# Mutating a minibinder against a MarR family regulator

Our starting design is a 63-residue minibinder with three helices, modelled against a MarR family transcriptional regulator from Burkholderiaceae. All structures and binding changes described here are computational predictions, unconfirmed by measurement.

Target sequence: MNDGSNVSSKVGVVPSLGYFLSTARNVLAARMDRAVAPLGLTSSQIGVILLLWYERARTPNEMSRVLSYDTGSMTRMLDRLERKGFLLRQRSQADRRVVELVLTPLGRDAAQQLPAAIAAVMDDQLRGFSAEEVTTLVHLLQRFIANDAETGAVCTGGECPGGAADGSSGKDSNDSNTGND

Starting binder: DLPDKLMKAFFDLLKEGGSPEEIARKFQEEAEKFVKDGYSPEEVKRYSLYFQIFFLLFFFKSQ

The binder's first helix rests Met7 and Phe11 against the target's Leu50 and Tyr54. Its third helix lays Ile53, Phe54, Leu56 and Leu57 along a hydrophobic surface that includes the target's Leu28, Met32, Met122, Val138 and Leu141. Each candidate is compared with the parent sequence, the best design up to that point.

## Leu49→Arg

Can arginine replace the binder's Leu49, which lies against the target's Val134, Thr135 and Val138?

The mutation is predicted to be neutral, and the parent stays. Arginine keeps those neighbors, probably through its long hydrocarbon stem, and adds a hydrogen bond to Thr135. Meanwhile, binder Gln52 loses its hydrogen bond to target Gln142.

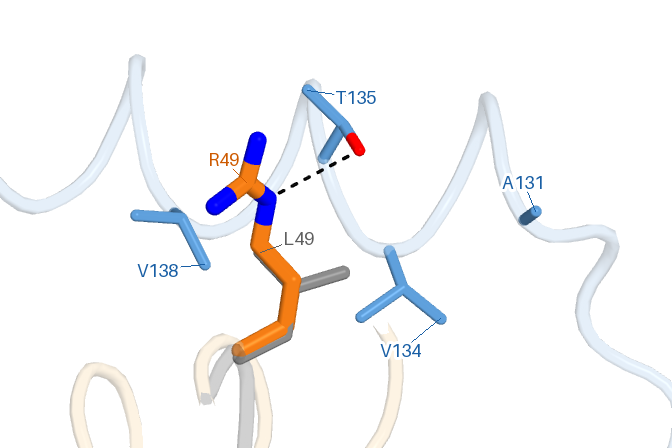
Leu49→Arg beside the target's Val134, Thr135 and Val138, with the old side chain gray, the new one orange and target residues blue. Here and below, any dashes link polar atoms that lie close in one sampled model; the text counts only contacts that most of the models share.

## Asp12→Gly

The binder's Asp12 only grazes the target's Arg56, so what happens with glycine there?

Predicted affinity is essentially unchanged, and Asp12 is retained. Glycine is just as marginal a neighbor to Arg56, suggesting that the acidic side chain contributes little in this parent.

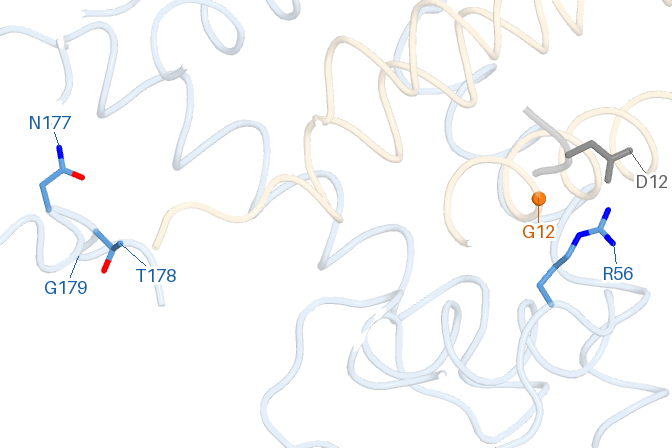
Asp12→Gly near the target's Arg56.

## Met7→Tyr and Lys8→Arg

The binder's Met7 touches the target's Leu50, Tyr54 and Pro115, while Lys8 leans on Tyr54. How do tyrosine and arginine fare in their places?

This candidate ranks worse and is dropped. Both new residues touch Tyr54, but Tyr7 misses Leu50. The pose shifts, and binder Phe51 loses the target's Pro115, Ile118 and Ala119. A rigid ring may fit poorly where flexible methionine sat, although the two mutations cannot be judged separately.

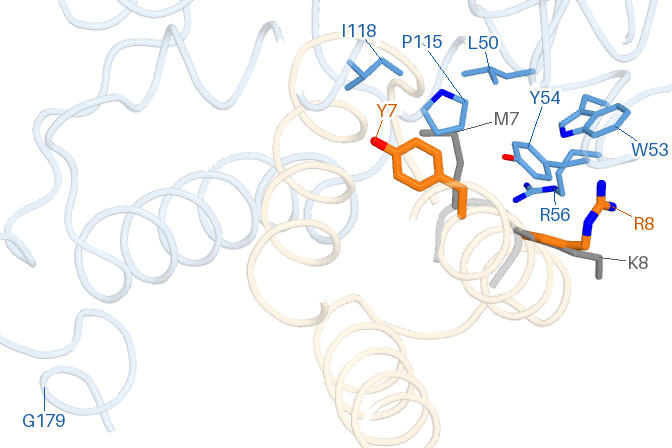
Met7→Tyr and Lys8→Arg, with the target's Leu50, Tyr54, Arg56 and Pro115.

## Met7→Val and Lys15→Glu

What about valine for that same Met7, together with glutamate for Lys15, which touches the target's Arg56 and makes a backbone hydrogen bond with its Thr156?

The pair ranks level with the parent and is not adopted. Val7 keeps Tyr54 and Pro115 but loses Leu50, while Glu15 gives up the Thr156 bond and forms a salt bridge with Arg56. The effects could cancel, or each could be small.

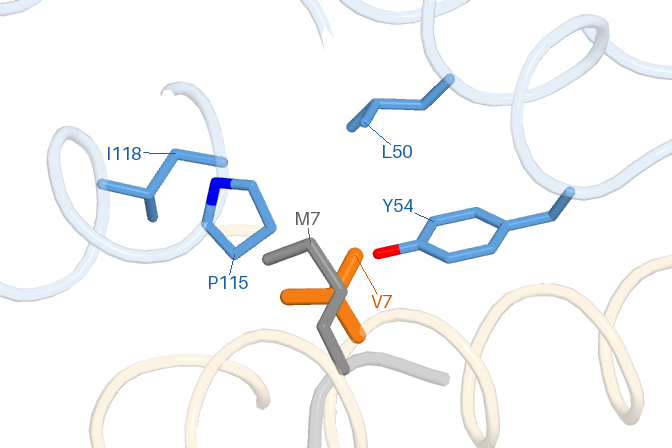
Met7→Val among the target's Leu50, Tyr54, Pro115 and Ile118.

## Ile53→Lys

The binder's Ile53 nestles between the target's Met122 and Val138. Does lysine suit that spot?

Predicted affinity decreases sharply, so isoleucine stays. The candidate cannot be placed reliably on the target, leaving no new contacts to interpret. The likely problem is the cost of burying a charge among hydrophobic side chains.

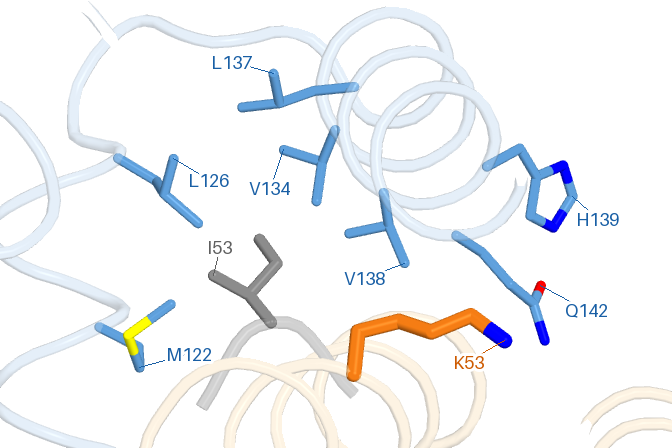
Ile53→Lys, with the target's Met122, Leu126, Leu137 and Val138.

## Glu30→Ala

Does alanine make a difference at Glu30, a residue in the binder's second helix with no consistent target contact?

The ranking hardly moves, and the parent is kept. Alanine also stays clear of the target, so there is probably little at the interface for it to alter.

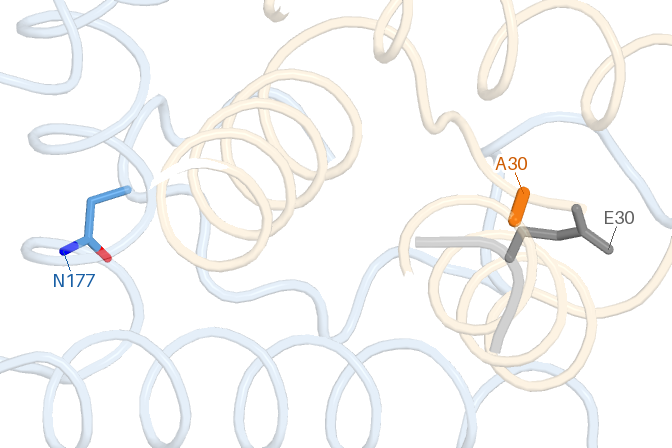
Glu30→Ala and the target's Asn177.

## Glu30→Lys

And what if lysine reverses the charge of that same outlying glutamate?

This too is predicted to be neutral and is set aside. Lysine finds no lasting partner on the target. With negative, uncharged and positive residues ranking alike, charge here seems unimportant.

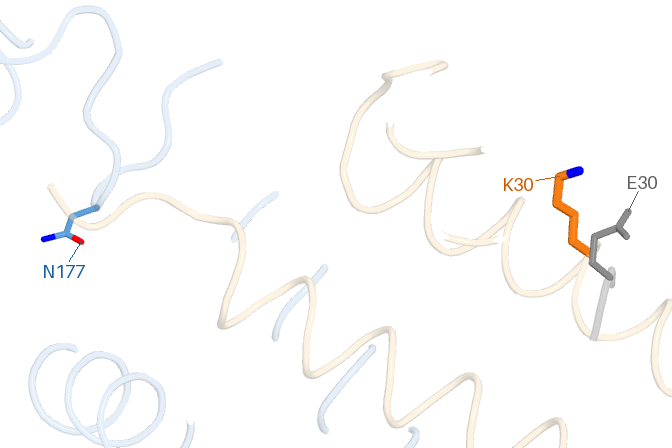
Glu30→Lys and the target's Asn177.

## Lys61→Pro

In the binder's terminal loop, Lys61 rests against the target's Tyr69. What does proline do there?

Predicted affinity holds about steady, and the parent remains. Proline loses Tyr69 and the pose shifts, bringing binder Phe54 to target Leu28 and binder Leu57 to target Leu141. These gains may offset the loss, or the Tyr69 contact may matter little.

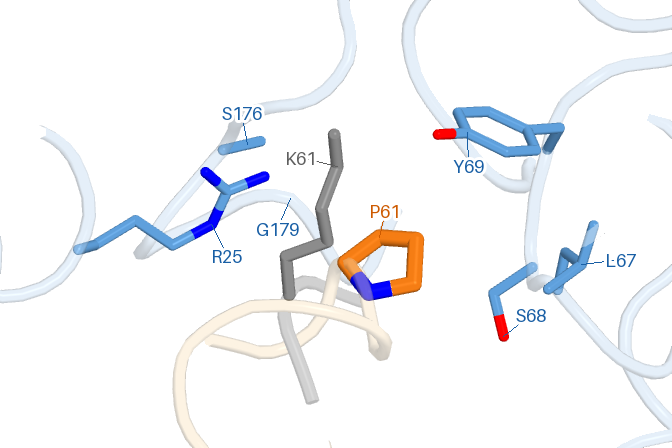
Lys61→Pro near the target's Leu67, Ser68 and Tyr69.

## Lys15→Ala

How does alanine compare with the binder's Lys15, the first-helix residue contacting the target's Arg56 and Thr156?

Predicted affinity increases, and this candidate becomes the parent sequence. Ala15 still touches Arg56 but loses the backbone hydrogen bond with Thr156. The pose shifts, letting binder Met7 reach target Ile118.

Removing a positive charge beside Arg56 may help. Glutamate also removed it without a gain, though alongside Met7→Val, so alanine's small size could matter too.

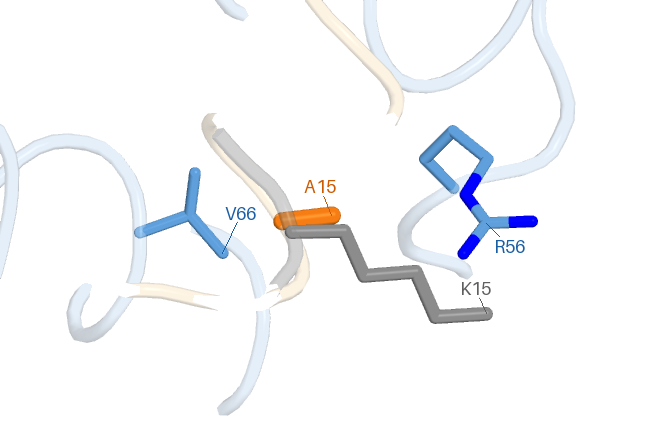
Lys15→Ala near the target's Arg56 and Val66, with the old binder laid onto the new pose.

## Pro3→Leu

Early in the binder's first helix, Pro3 touches the target's Pro115. What follows when it becomes leucine?

The mutation is predicted to be beneficial and joins Ala15 in the parent. Leucine keeps Pro115 and extends to the target's Ala116 and Ala119. Covering more of this nonpolar patch plausibly outweighs the loss of a salt bridge between binder Arg46 and target Asp123.

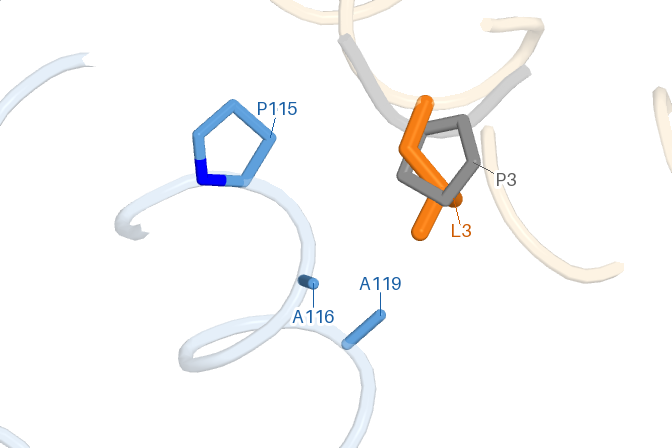
Pro3→Leu beside the target's Pro115, Ala116 and Ala119.

## Gln52→Asp

The binder's Gln52 touches the target's Val138 and hydrogen-bonds to its Gln142. Can aspartate stand in?

The candidate ranks about the same, and glutamine is retained. The shorter aspartate keeps Val138 but loses the hydrogen bond, which therefore appears dispensable.

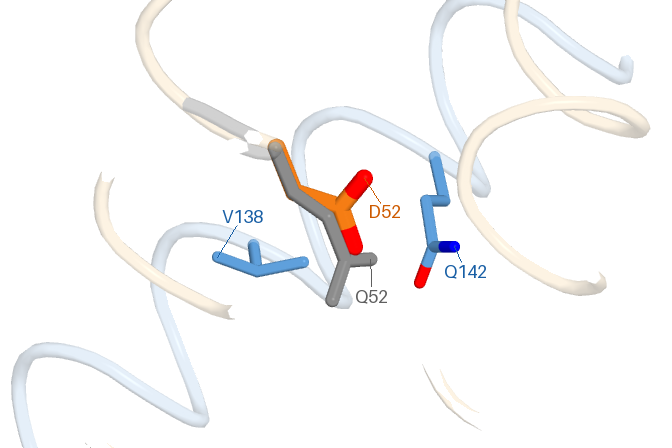
Gln52→Asp beside the target's Val138 and Gln142.

## Ser19→Ala and Tyr50→Arg

Ser19 sits in a binder loop without a regular target partner. Tyr50, in the third helix, touches the target's Met122, Asp123 and Leu126 and hydrogen-bonds to Asp123. What do alanine at 19 and arginine at 50 bring?

Together they rank better, and both enter the parent. Ala19 still makes no consistent contact. Arg50 keeps Met122 and Leu126 and forms a salt bridge with Asp123, while binder Arg46 regains its own bridge to that aspartate. Arginine's nonpolar stem and charged tip seem well matched to this mixed surface, but neither mutation is tested alone, so the credit belongs to the pair.

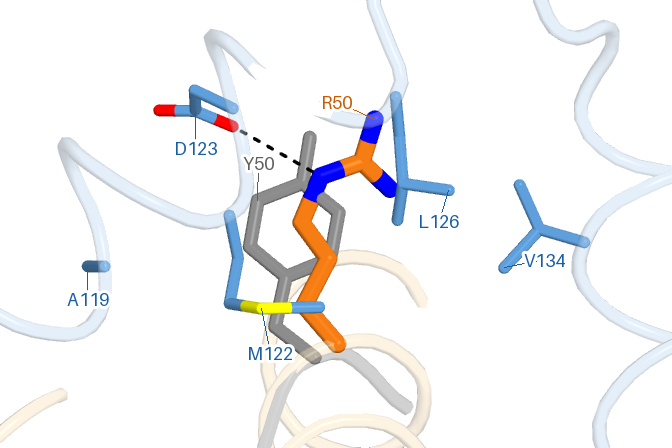
Tyr50→Arg among the target's Met122, Asp123 and Leu126.

## Lys5→Ala and Ala24→Val

The binder's Lys5 has no stable target contact, and its second-helix Ala24 now touches the target's Gln142. What changes with alanine at 5 and valine at 24?

The combination is predicted to be neutral and goes no further. Ala5 remains off the interface, and Val24 keeps Gln142. Binder Pro20 loses target Ile145 and binder Gln52 loses its bond to Gln142, apparently at little net cost.

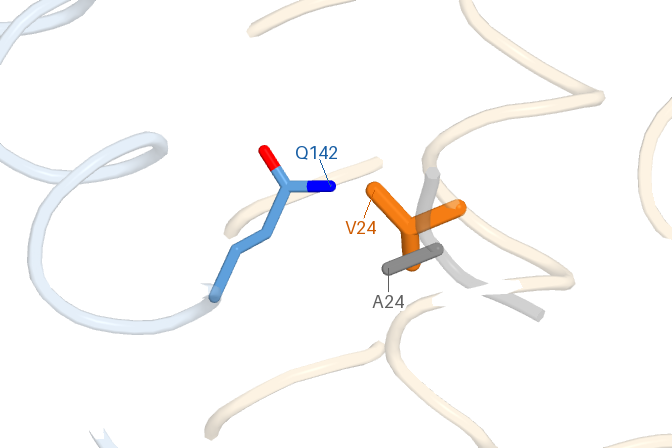
Ala24→Val beside the target's Gln142.

## Val35→Ile

Does isoleucine matter at Val35, a second-helix binder residue that does not regularly meet the target?

Predicted affinity stays much the same, as does the parent sequence. Isoleucine makes no steady contact either, so its extra carbon probably has nothing on the target to engage.

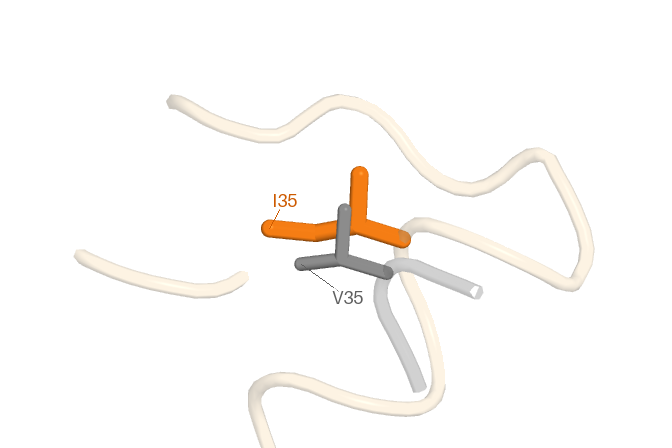
Val35→Ile, with no target residue close enough to be drawn.

## Phe58→Leu

In the binder's third helix, Phe58 touches the target's Ala29 and Ser43 and makes a backbone hydrogen bond with its Arg25. Can leucine fill that role?

The two rank about equally, and phenylalanine stays. Leucine loses Ser43 and the hydrogen bond but settles against Arg25, Leu28 and Ala29. A smaller hydrophobic side chain seems to serve as well as the ring.

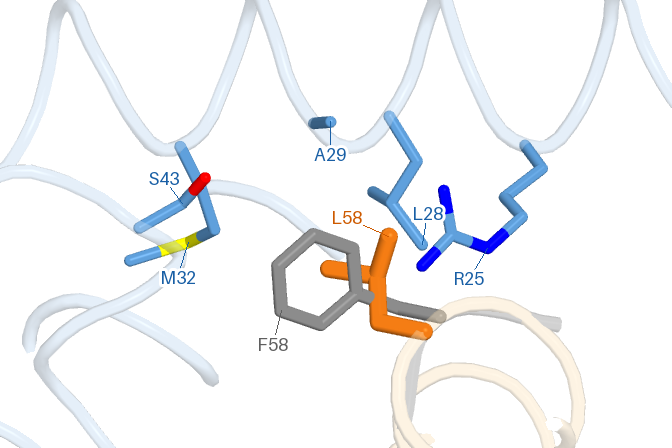
Phe58→Leu among the target's Arg25, Leu28, Ala29 and Ser43.

## The resulting design

The best design carries Pro3→Leu, Lys15→Ala, Ser19→Ala and Tyr50→Arg. It ranks far better than the starting design, and its interface is predicted with confidence.

Final binder: DLLDKLMKAFFDLLAEGGAPEEIARKFQEEAEKFVKDGYSPEEVKRYSLRFQIFFLLFFFKSQ

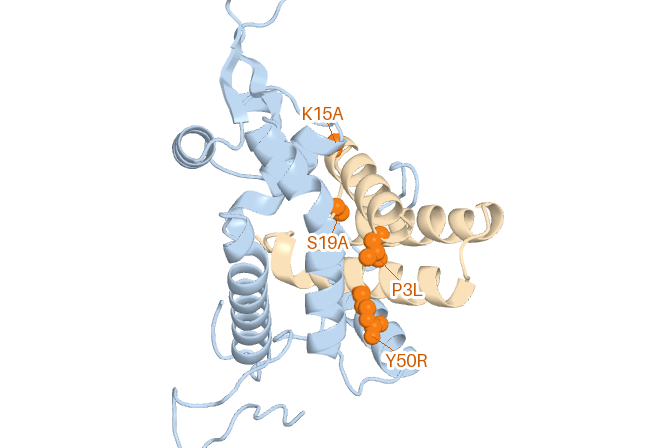
The whole final complex, with the target pale blue, the binder pale orange and side chains that differ from the start as orange spheres.

## What this target wants

The predictions favor a hydrophobic third helix, with isoleucine at binder position 53 facing the target's Met122, Leu137 and Val138. Binder Phe51, Phe54, Leu56, Leu57 and Phe59 extend that surface, as does Phe11 from the first helix, though none of these is tested by mutation. Position 58 accepts phenylalanine or leucine.

In the first helix, the models prefer leucine at 3 over the target's Pro115, Ala116 and Ala119, and a small, uncharged alanine at 15 beside its Arg56. Arginine at 50, accompanied by Ala19, is favored where the target's Asp123 borders hydrophobic residues. Binder positions 12, 30, 35, 49, 52 and 61 tolerate the substitutions tried, with no predicted gain.

The predictions argue against pairing Tyr7 with Arg8 in the binder, and most strongly against putting a charged lysine into the hydrophobic site at position 53.